User: The target is YigI, a medium/long-chain acyl-CoA thioesterase from Pseudomonadota. Where does this 87-residue minibinder sit on it?

Target sequence: MNDDIAARALVERVTSSPGYTSAVGTQVALVERGSVHLRLARRPDLLQFNGHFHGGVIAGLADHAAGAAVTTALPPGRIAVTVDLHVNYLSPASGEAIVAKARAVRMGASICVASVEVMTTADGQEQLAAIATATLRAVDLPPLQPG

Starting binder: LSKRELYEKLLDIALELAEEQGVSELDVGLAYVLGAPRPPEEAYRYIKNALGDKAEAVVSIFSEAAERMREEGLSVEAFDFSSLLRR

In silico complex, binder last:
């Protein structure tokens, strides 16, 4: 319970730090040990010409969620970095938001594995837009700057 | 208690103190993640870098939490900032 607060604190801090994720507006929806949900609200600059979320945006959200999910299962002071990300785009991503739901599948000595489902949301309903698998490794958490 | 259980107890006490003192539980949680794997001097630097002006309150909270644990006969080396705060 309280170690979920510590995990959430780290995921929130990294997500809101100046850079890509704060610029695109990624929001933390859920943090539990080994499980992280990240949400991106629809905005014109996240879309393809045809009005669907860009595939790169979907991949970026999946990558971030996978790293966060593994990070929450690592000992304090460690953070995951992605080695490989494999994404299958299953259907057009429309609606008011996308949500990446990541779970740590394996916490190995050398490598970790996460699975991700990326859902679109509209009117309280979700539809599967993409799935991903990530291979990650742990590194030492560097010093953080004031958020 | 195992080392993990001791550190979890330290965090529990720190979060209670944070609530009593109006200090952000997310700031306490972040300080825990940064400081737990490190000796007190390094932990202090990491916490100060991350929390800036808020670091002093959080460091004080962890120092008090560690003291409460010692009063119960429990020893935690992490977050013993006594040599850094008042020496």
């Amino acid at each position: 319970m309280n170690d979920d607060i510590a995990a959430r604190a780290l995921v929130e801090r990294v997500t809101s730090s100046p850079g890509y994720t704060s610029a695109v507006g990624t929001q933390v929806a859920l943090v539990e040990r080994g499980s992280v949900h990240l949400r991106l609200a629809r905005r014109p600059d996240l879309l393809q010409f045809n009005g669907h979320f860009h595939g790169g945006v979907i991949a970026g959200l999946a990558d971030h969620a996978a790293g966060a999910a593994v990070t929450t299962a690592l000992p304090p002071g460690r953070i995951a970095v992605t080695v490989d990300l494999h994404v299958n785009y299953l259907s057009p991503a429309s609606g008011e938001a996308i949500v990446a739901k990541a779970r740590a599948v394996r916490m190995g000595a050398s490598i970790c594995v996460a699975s991700v489902e990326v859902m679109t949301t509209a009117d309280g309903q979700e539809q599967l837009a993409a799935i991903a698998t990530a291979t990650l490794r742990a590194v030492d958490l560097p010093p953080l700057q004031p958020g | 208690l195992s080392k993990r259980e001791l550190y979890e107890k330290l965090l529990d006490i720190a979060l209670e103190l944070a609530e009593e003192q109006g200090v952000s539980e997310l700031d306490v949680g972040l300080a825990y993640v940064l400081g737990a794997p490190r000796p007190p001097e390094e932990a202090y630097r990491y916490i100060k870098n991350a929390l800036g002006d808020k670091a002093e309150a959080v460091v004080s909270i962890f120092s008090e939490a560690a003291e409460r644990m010692r009063e119960e006969g429990l020893s935690v080396e992490a977050f013993d900032f006594s040599s850094l705060l008042r020496r």

Reply: It covers the target's N-terminal helix, from N2 to R13, and loops around P76 and L141 to P146. Every structure and effect here is predicted, and none rests on measurement.

User: The first mutant combines V33Q and V59I. Binder V33, in helix 2, rests on target A6 and forms a backbone hydrogen bond with G77; V59 has no lasting contact. Is this a gain-of-affinity pair?

Reply: Yes, predicted affinity improves, making this the running best. Q33 keeps those contacts, reaches target L10 and hydrogen-bonds to the backbone of A6 and G77. Its amide probably suits these exposed backbone groups, though V59I may contribute.

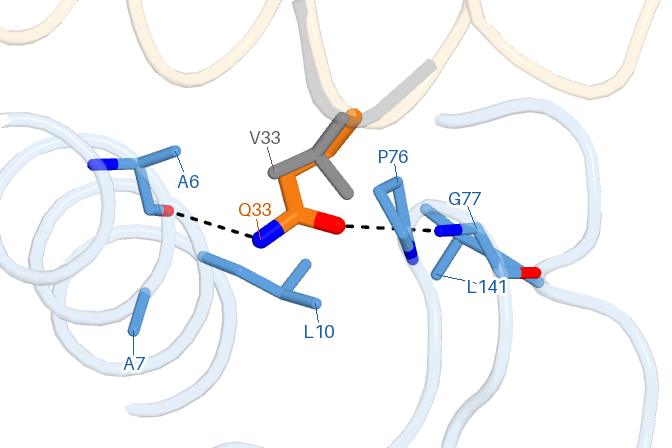
V33Q near target A6, L10 and G77, with the old side chain gray, the new one orange and target residues blue. Here and below, any dashes link polar atoms that lie close in one sampled model; the text counts only contacts that most of the models share.

User: Next come E25D, L26E, P37F and A50T. The old residues meet target I5, A9, P76 and R13, respectively. True or false: this mutant binds less tightly than the running best.

Reply: True, as modelled. T50 trades a backbone hydrogen bond to target R13 for a bond to L144's backbone, and binder L34 loses target L141. Threonine may crowd this spot, but no substitution is isolated.

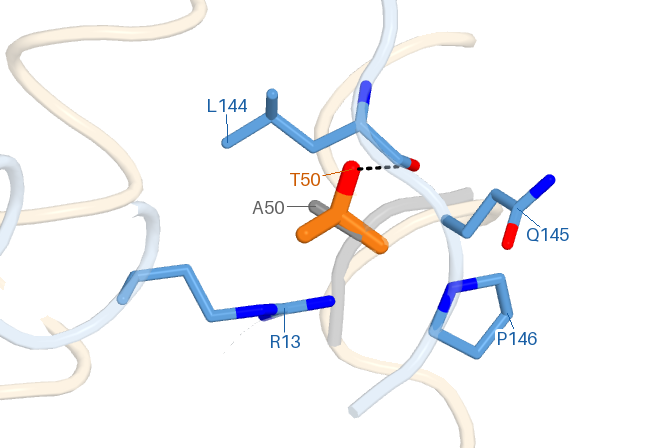
A50T beside target R13 and L144.

User: Binder E8 lies near the like-charged target D3, and A50, in helix 3, bonds to R13. Is binding preserved with E8K and A50N?

Reply: No, predicted binding is reduced. K8 gains a salt bridge to target D3 and N50 touches L144, but helix 2 loses contacts with L10, G77 and L141, which may outweigh the gains.

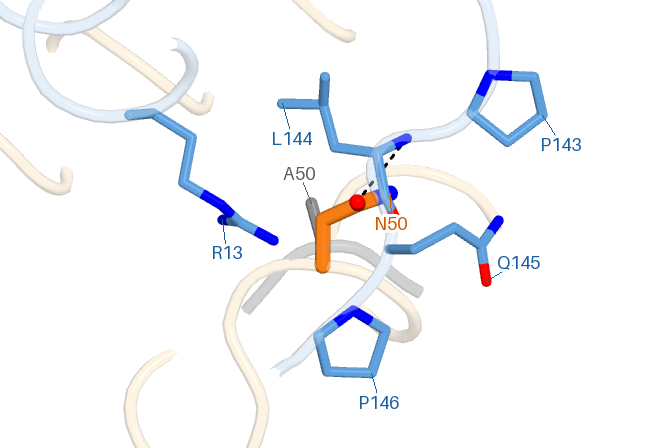
A50N beside target R13 and L144.

User: Binder L34 lies against target L141 and L144, near where A50 meets R13. What would you anticipate from L34F with A50V?

Reply: A decline in predicted binding. F34 keeps both leucines and V50 adds target L144, while binder L30 shifts from target L10 to A9. The added bulk may displace helix 2.

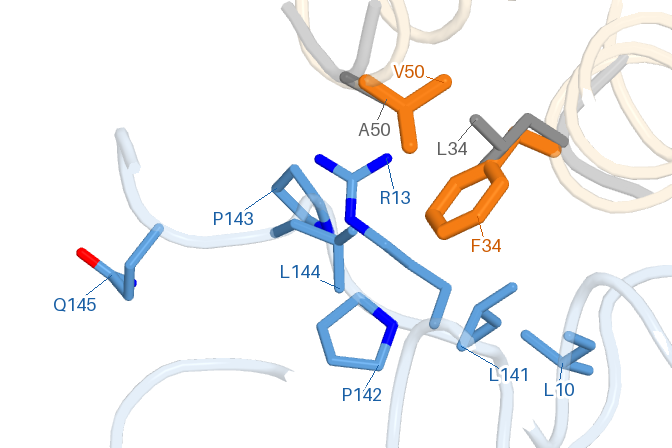
L34F and A50V near target R13, L141 and L144.

User: Binder D12 hydrogen-bonds to target N2, L34 meets the two leucines, and A36 and L51 graze P76 and R13. Do D12F, L34Y, A36V and L51M weaken or strengthen the association?

Reply: They greatly weaken it in the prediction, leaving no reliable placement. Phenylalanine cannot make D12's side-chain hydrogen bond, and tyrosine may be too large at 34.

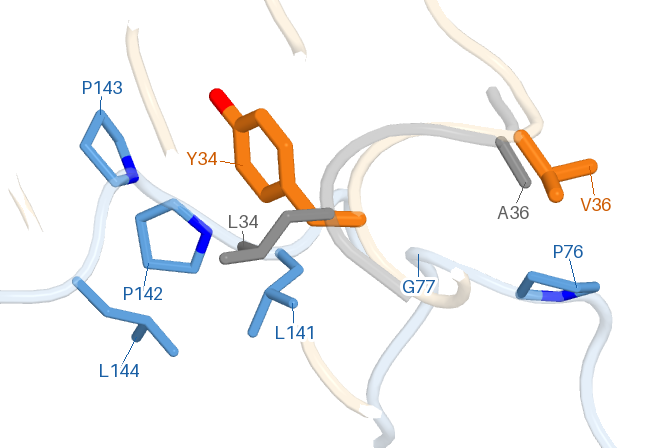
L34Y and A36V on the earlier design's pose, near target P76, L141 and L144.

User: Binder R4 sits near target R33, and G29 skims A6 and A9. Is the effect of R4W with G29Y positive, negative or null?

Reply: Strongly negative for predicted affinity, with no trustworthy pose. Glycine probably lets helix 2 lie close to the target helix, where a ring would not fit.

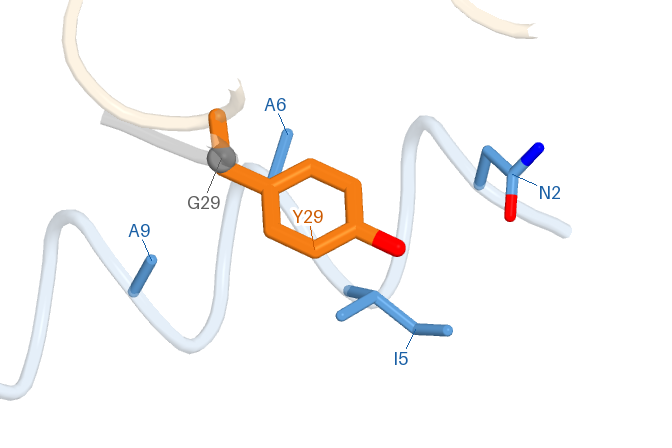
G29Y facing target A6 and A9.

User: Binder Q33 bonds to target A6 and G77, N49 brushes L144 to P146, and E42 and R70 make no steady contact. Do Q33W, E42A, N49E and R70E bring a gain of affinity?

Reply: No, computed affinity falls sharply. W33 spreads onto target A7, T71, P75 and P76 but lacks glutamine's side-chain hydrogen bonds. Those may matter more than coverage, although the other substitutions cloud this.

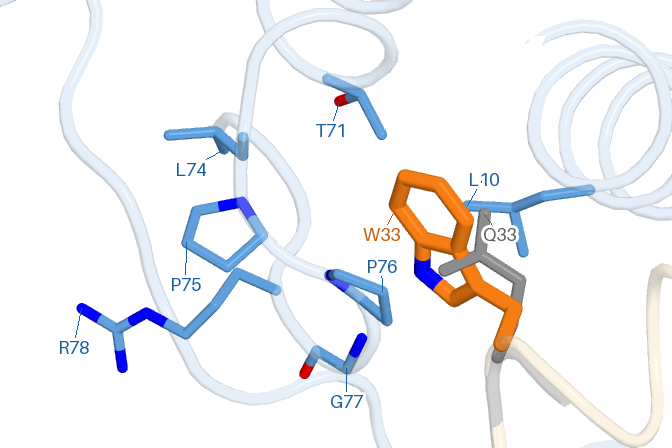
Q33W among target L10, T71, P76 and G77.

User: Consider L11Q, L34F, P37I and Y46F, at residues that meet target N2, L141 and L144, P76, and P143, respectively. True or false: binding is less tight than for the running best.

Reply: True, by a wide predicted margin, and the binder finds no convincing position. A ring at 34 is again suspect, but the cause is unresolved.

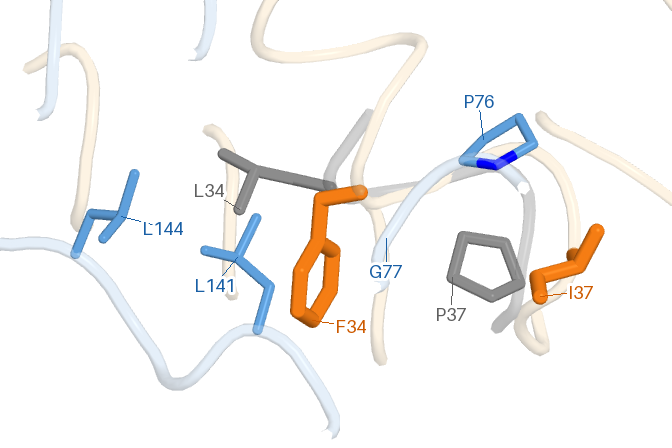
P37I and L34F on the earlier design's pose, near target P76, L141 and L144.

User: Binder E25 rests on target I5, and loop residue P37 hardly reaches P76 and G77. Is binding preserved with E25K and P37G?

Reply: Preserved and improved, by prediction, so both join the running best. K25 still lies on target I5 and G37 has no steady contact, while binder Y32 gains target A6 and Q33 gains P76. A more flexible loop may help helix 2 settle.

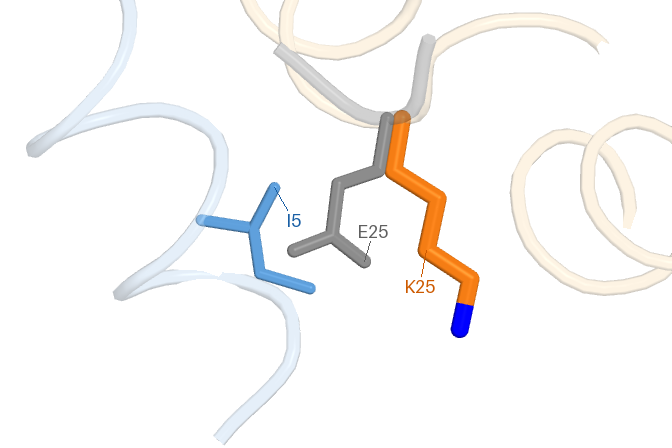
E25K beside target I5.

User: Binder L11 touches target N2, and R38 hydrogen-bonds to L141's backbone. What do you expect from L11F with R38Q?

Reply: A decline in modelled binding. F11 adds target A6, but binder Y32 loses it, and Q38 makes no stable contact. Glutamine may be too short to replace arginine.

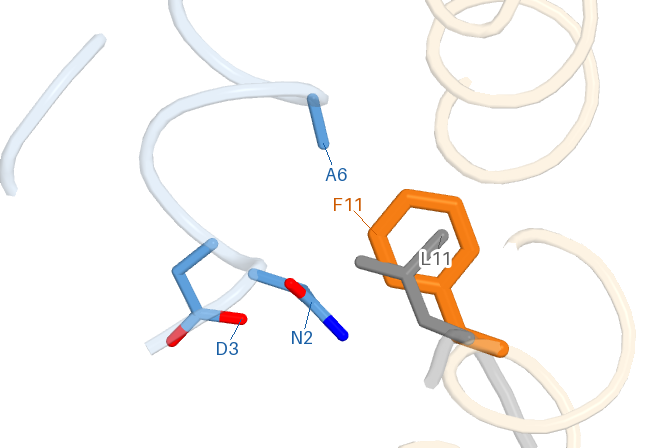
L11F near target N2, D3 and A6.

User: Binder E8 is near target D3, Y32 covers A6 and P76, R38 bonds to L141, and A50 to R13. Do E8M, Y32F, R38Q and A50F weaken or strengthen the association?

Reply: They are predicted to weaken it severely, and no dependable complex forms. Losing arginine and crowding position 50 are both plausible causes.

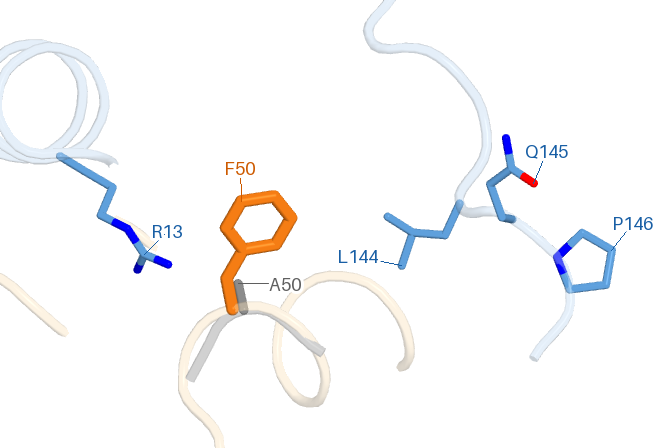
A50F near target R13 and L144.

User: Binder L26 rests on target A9, while S60 has no steady contact. Is the effect of L26E with S60A positive, negative or null?

Reply: Roughly null for predicted affinity, so neither is kept. E26 still touches target A9, suggesting that this position needs no hydrophobic side chain.

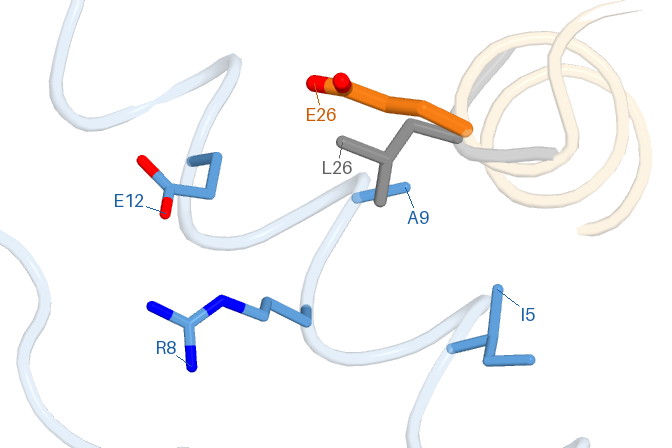
L26E near target R8, A9 and E12.

User: Binder G29 skims target A6 and A9, and L30 leans on L10 and R13. Are G29V and L30I a gain-of-affinity pair?

Reply: No, predicted affinity drops steeply, without a credible pose. Both new side chains branch near the backbone, which probably obstructs close helix packing.

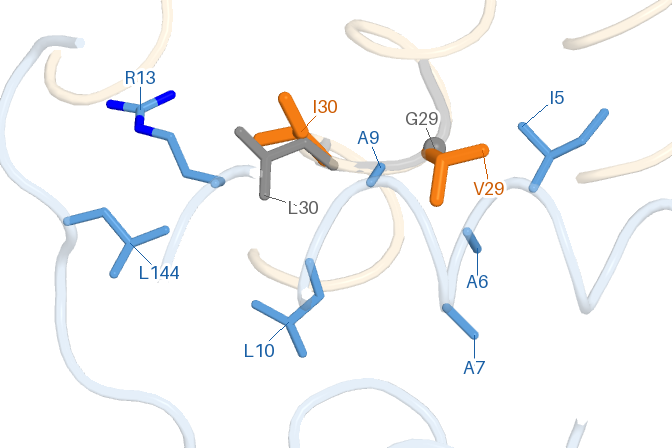
L30I and G29V on the earlier design's pose, near target A6, A9, L10 and R13.

User: Now take L26E, L34V, V58A and F79L. Binder L26 meets target A9 and L34 the two leucines; the others have no lasting contact. True or false: this mutant binds less tightly than the running best.

Reply: False; it is predicted to bind more tightly, and all four enter the running best. V34 keeps target L141 and L144, while E26 only grazes A9. Binder Y7 gains target P76, L30 gains A9, and A50 adds a backbone hydrogen bond with L144, though a few other contacts go. The smaller valine may let that loop approach, but it is not tested alone.

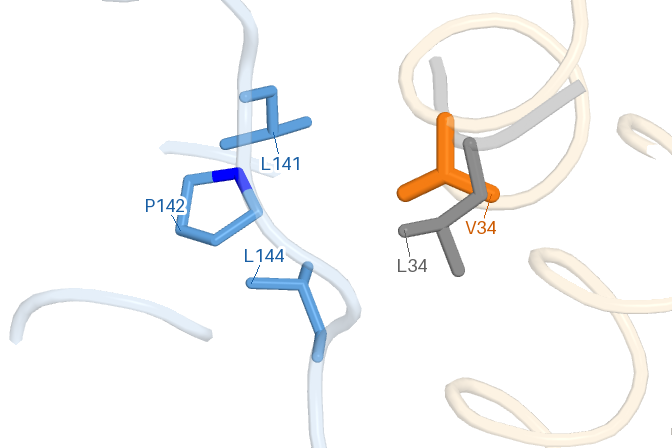
L34V against target L141 and L144.

User: Binder L11 now touches target D3, Y32 covers P76, V34 meets the leucines, and A50 bonds to R13 and L144. Is binding preserved with L11F, Y32D, V34T and A50S?

Reply: No, predicted binding is greatly reduced and the placement is uncertain. Polar groups at 32 and 34 probably suit the target's proline and leucines poorly.

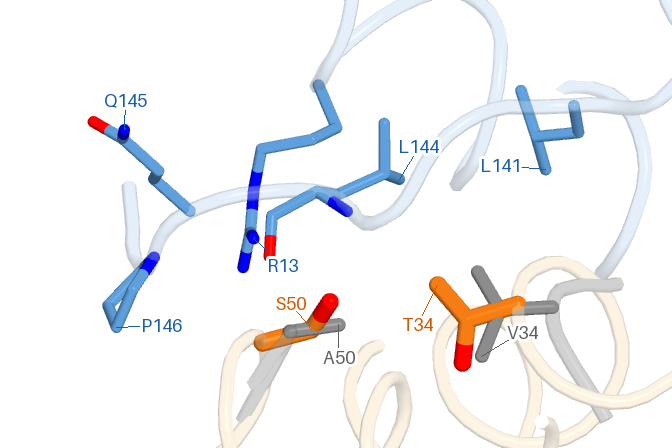
A50S and V34T on the earlier design's pose, near target R13, L141 and L144.

User: Binder L11 contacts target D3, and N49 brushes P143 to P146. What would you anticipate from L11G with N49F?

Reply: A large predicted decline, with no reliable pose. Glycine removes a packing side chain and may destabilize helix 1; F49's part is unclear.

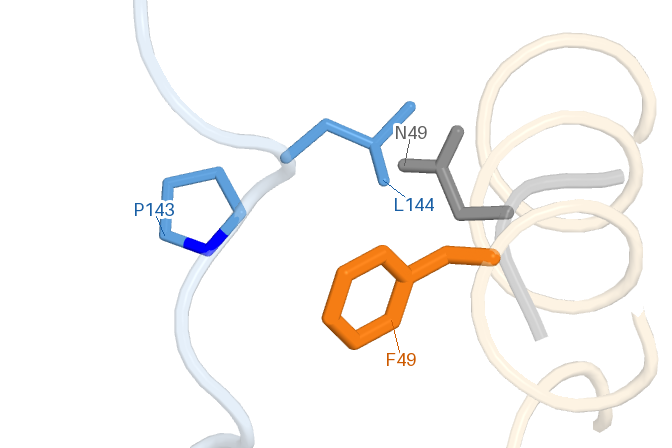
N49F beside target P143 and L144.

User: Binder Y46 lies on target P143, and A50's backbone bonds to R13 and L144. Do Y46F and A50N weaken or strengthen the association?

Reply: They weaken it greatly, as computed. F46 keeps target P143 and N50 adds a hydrogen bond to R13, but the backbone bond to L144 disappears, as does binder V34's contact there. Asparagine may push that loop away, though the missing tyrosine hydroxyl could also matter.

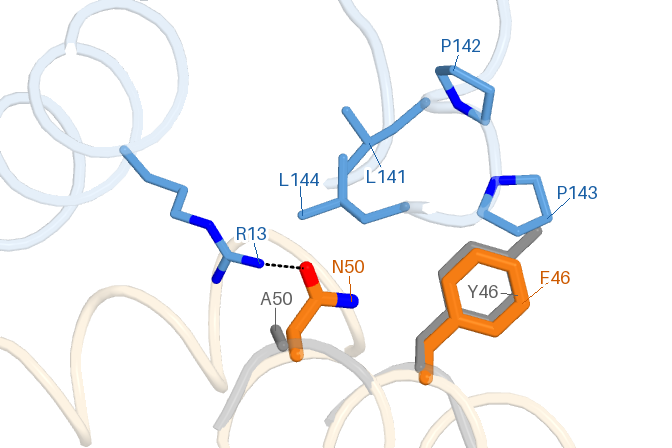
A50N and Y46F near target R13, P143 and L144.

User: Which design is best overall?

Reply: The one carrying E25K, L26E, V33Q, L34V, P37G, V58A, V59I and F79L. Its predicted binding is far better than the start's, with a confidently modelled interface.

Final binder: LSKRELYEKLLDIALELAEEQGVSKEDVGLAYQVGAGRPPEEAYRYIKNALGDKAEAAISIFSEAAERMREEGLSVEALDFSSLLRR

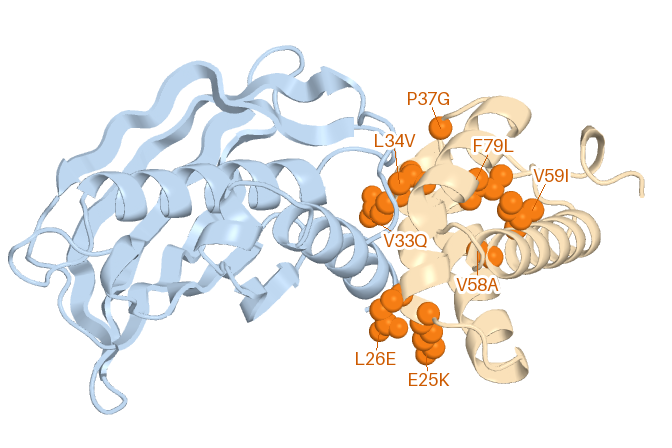
The final complex, with the target pale blue, the binder pale orange and changed side chains as orange spheres.

User: What does this target want from a binder?

Reply: The predictions favor a close-fitting helix 2: glycine at 29, leucine at 30 against target A9, L10 and R13, glutamine at 33 bonding to target backbone, and a compact hydrophobic residue at 34 against L141 and L144. Around it, they favor keeping binder L11 and D12 at the target's N-terminus, Y32 on P76, R38 reaching L141, Y46 on P143, and A50 with its backbone bonds to R13 and L144. Binder positions 25 and 26 tolerate charge.

They disfavor rings at 29, 33 and 34, and every mutant replacing L11 or A50 fares worse. Since substitutions always come in groups, these preferences are inferences.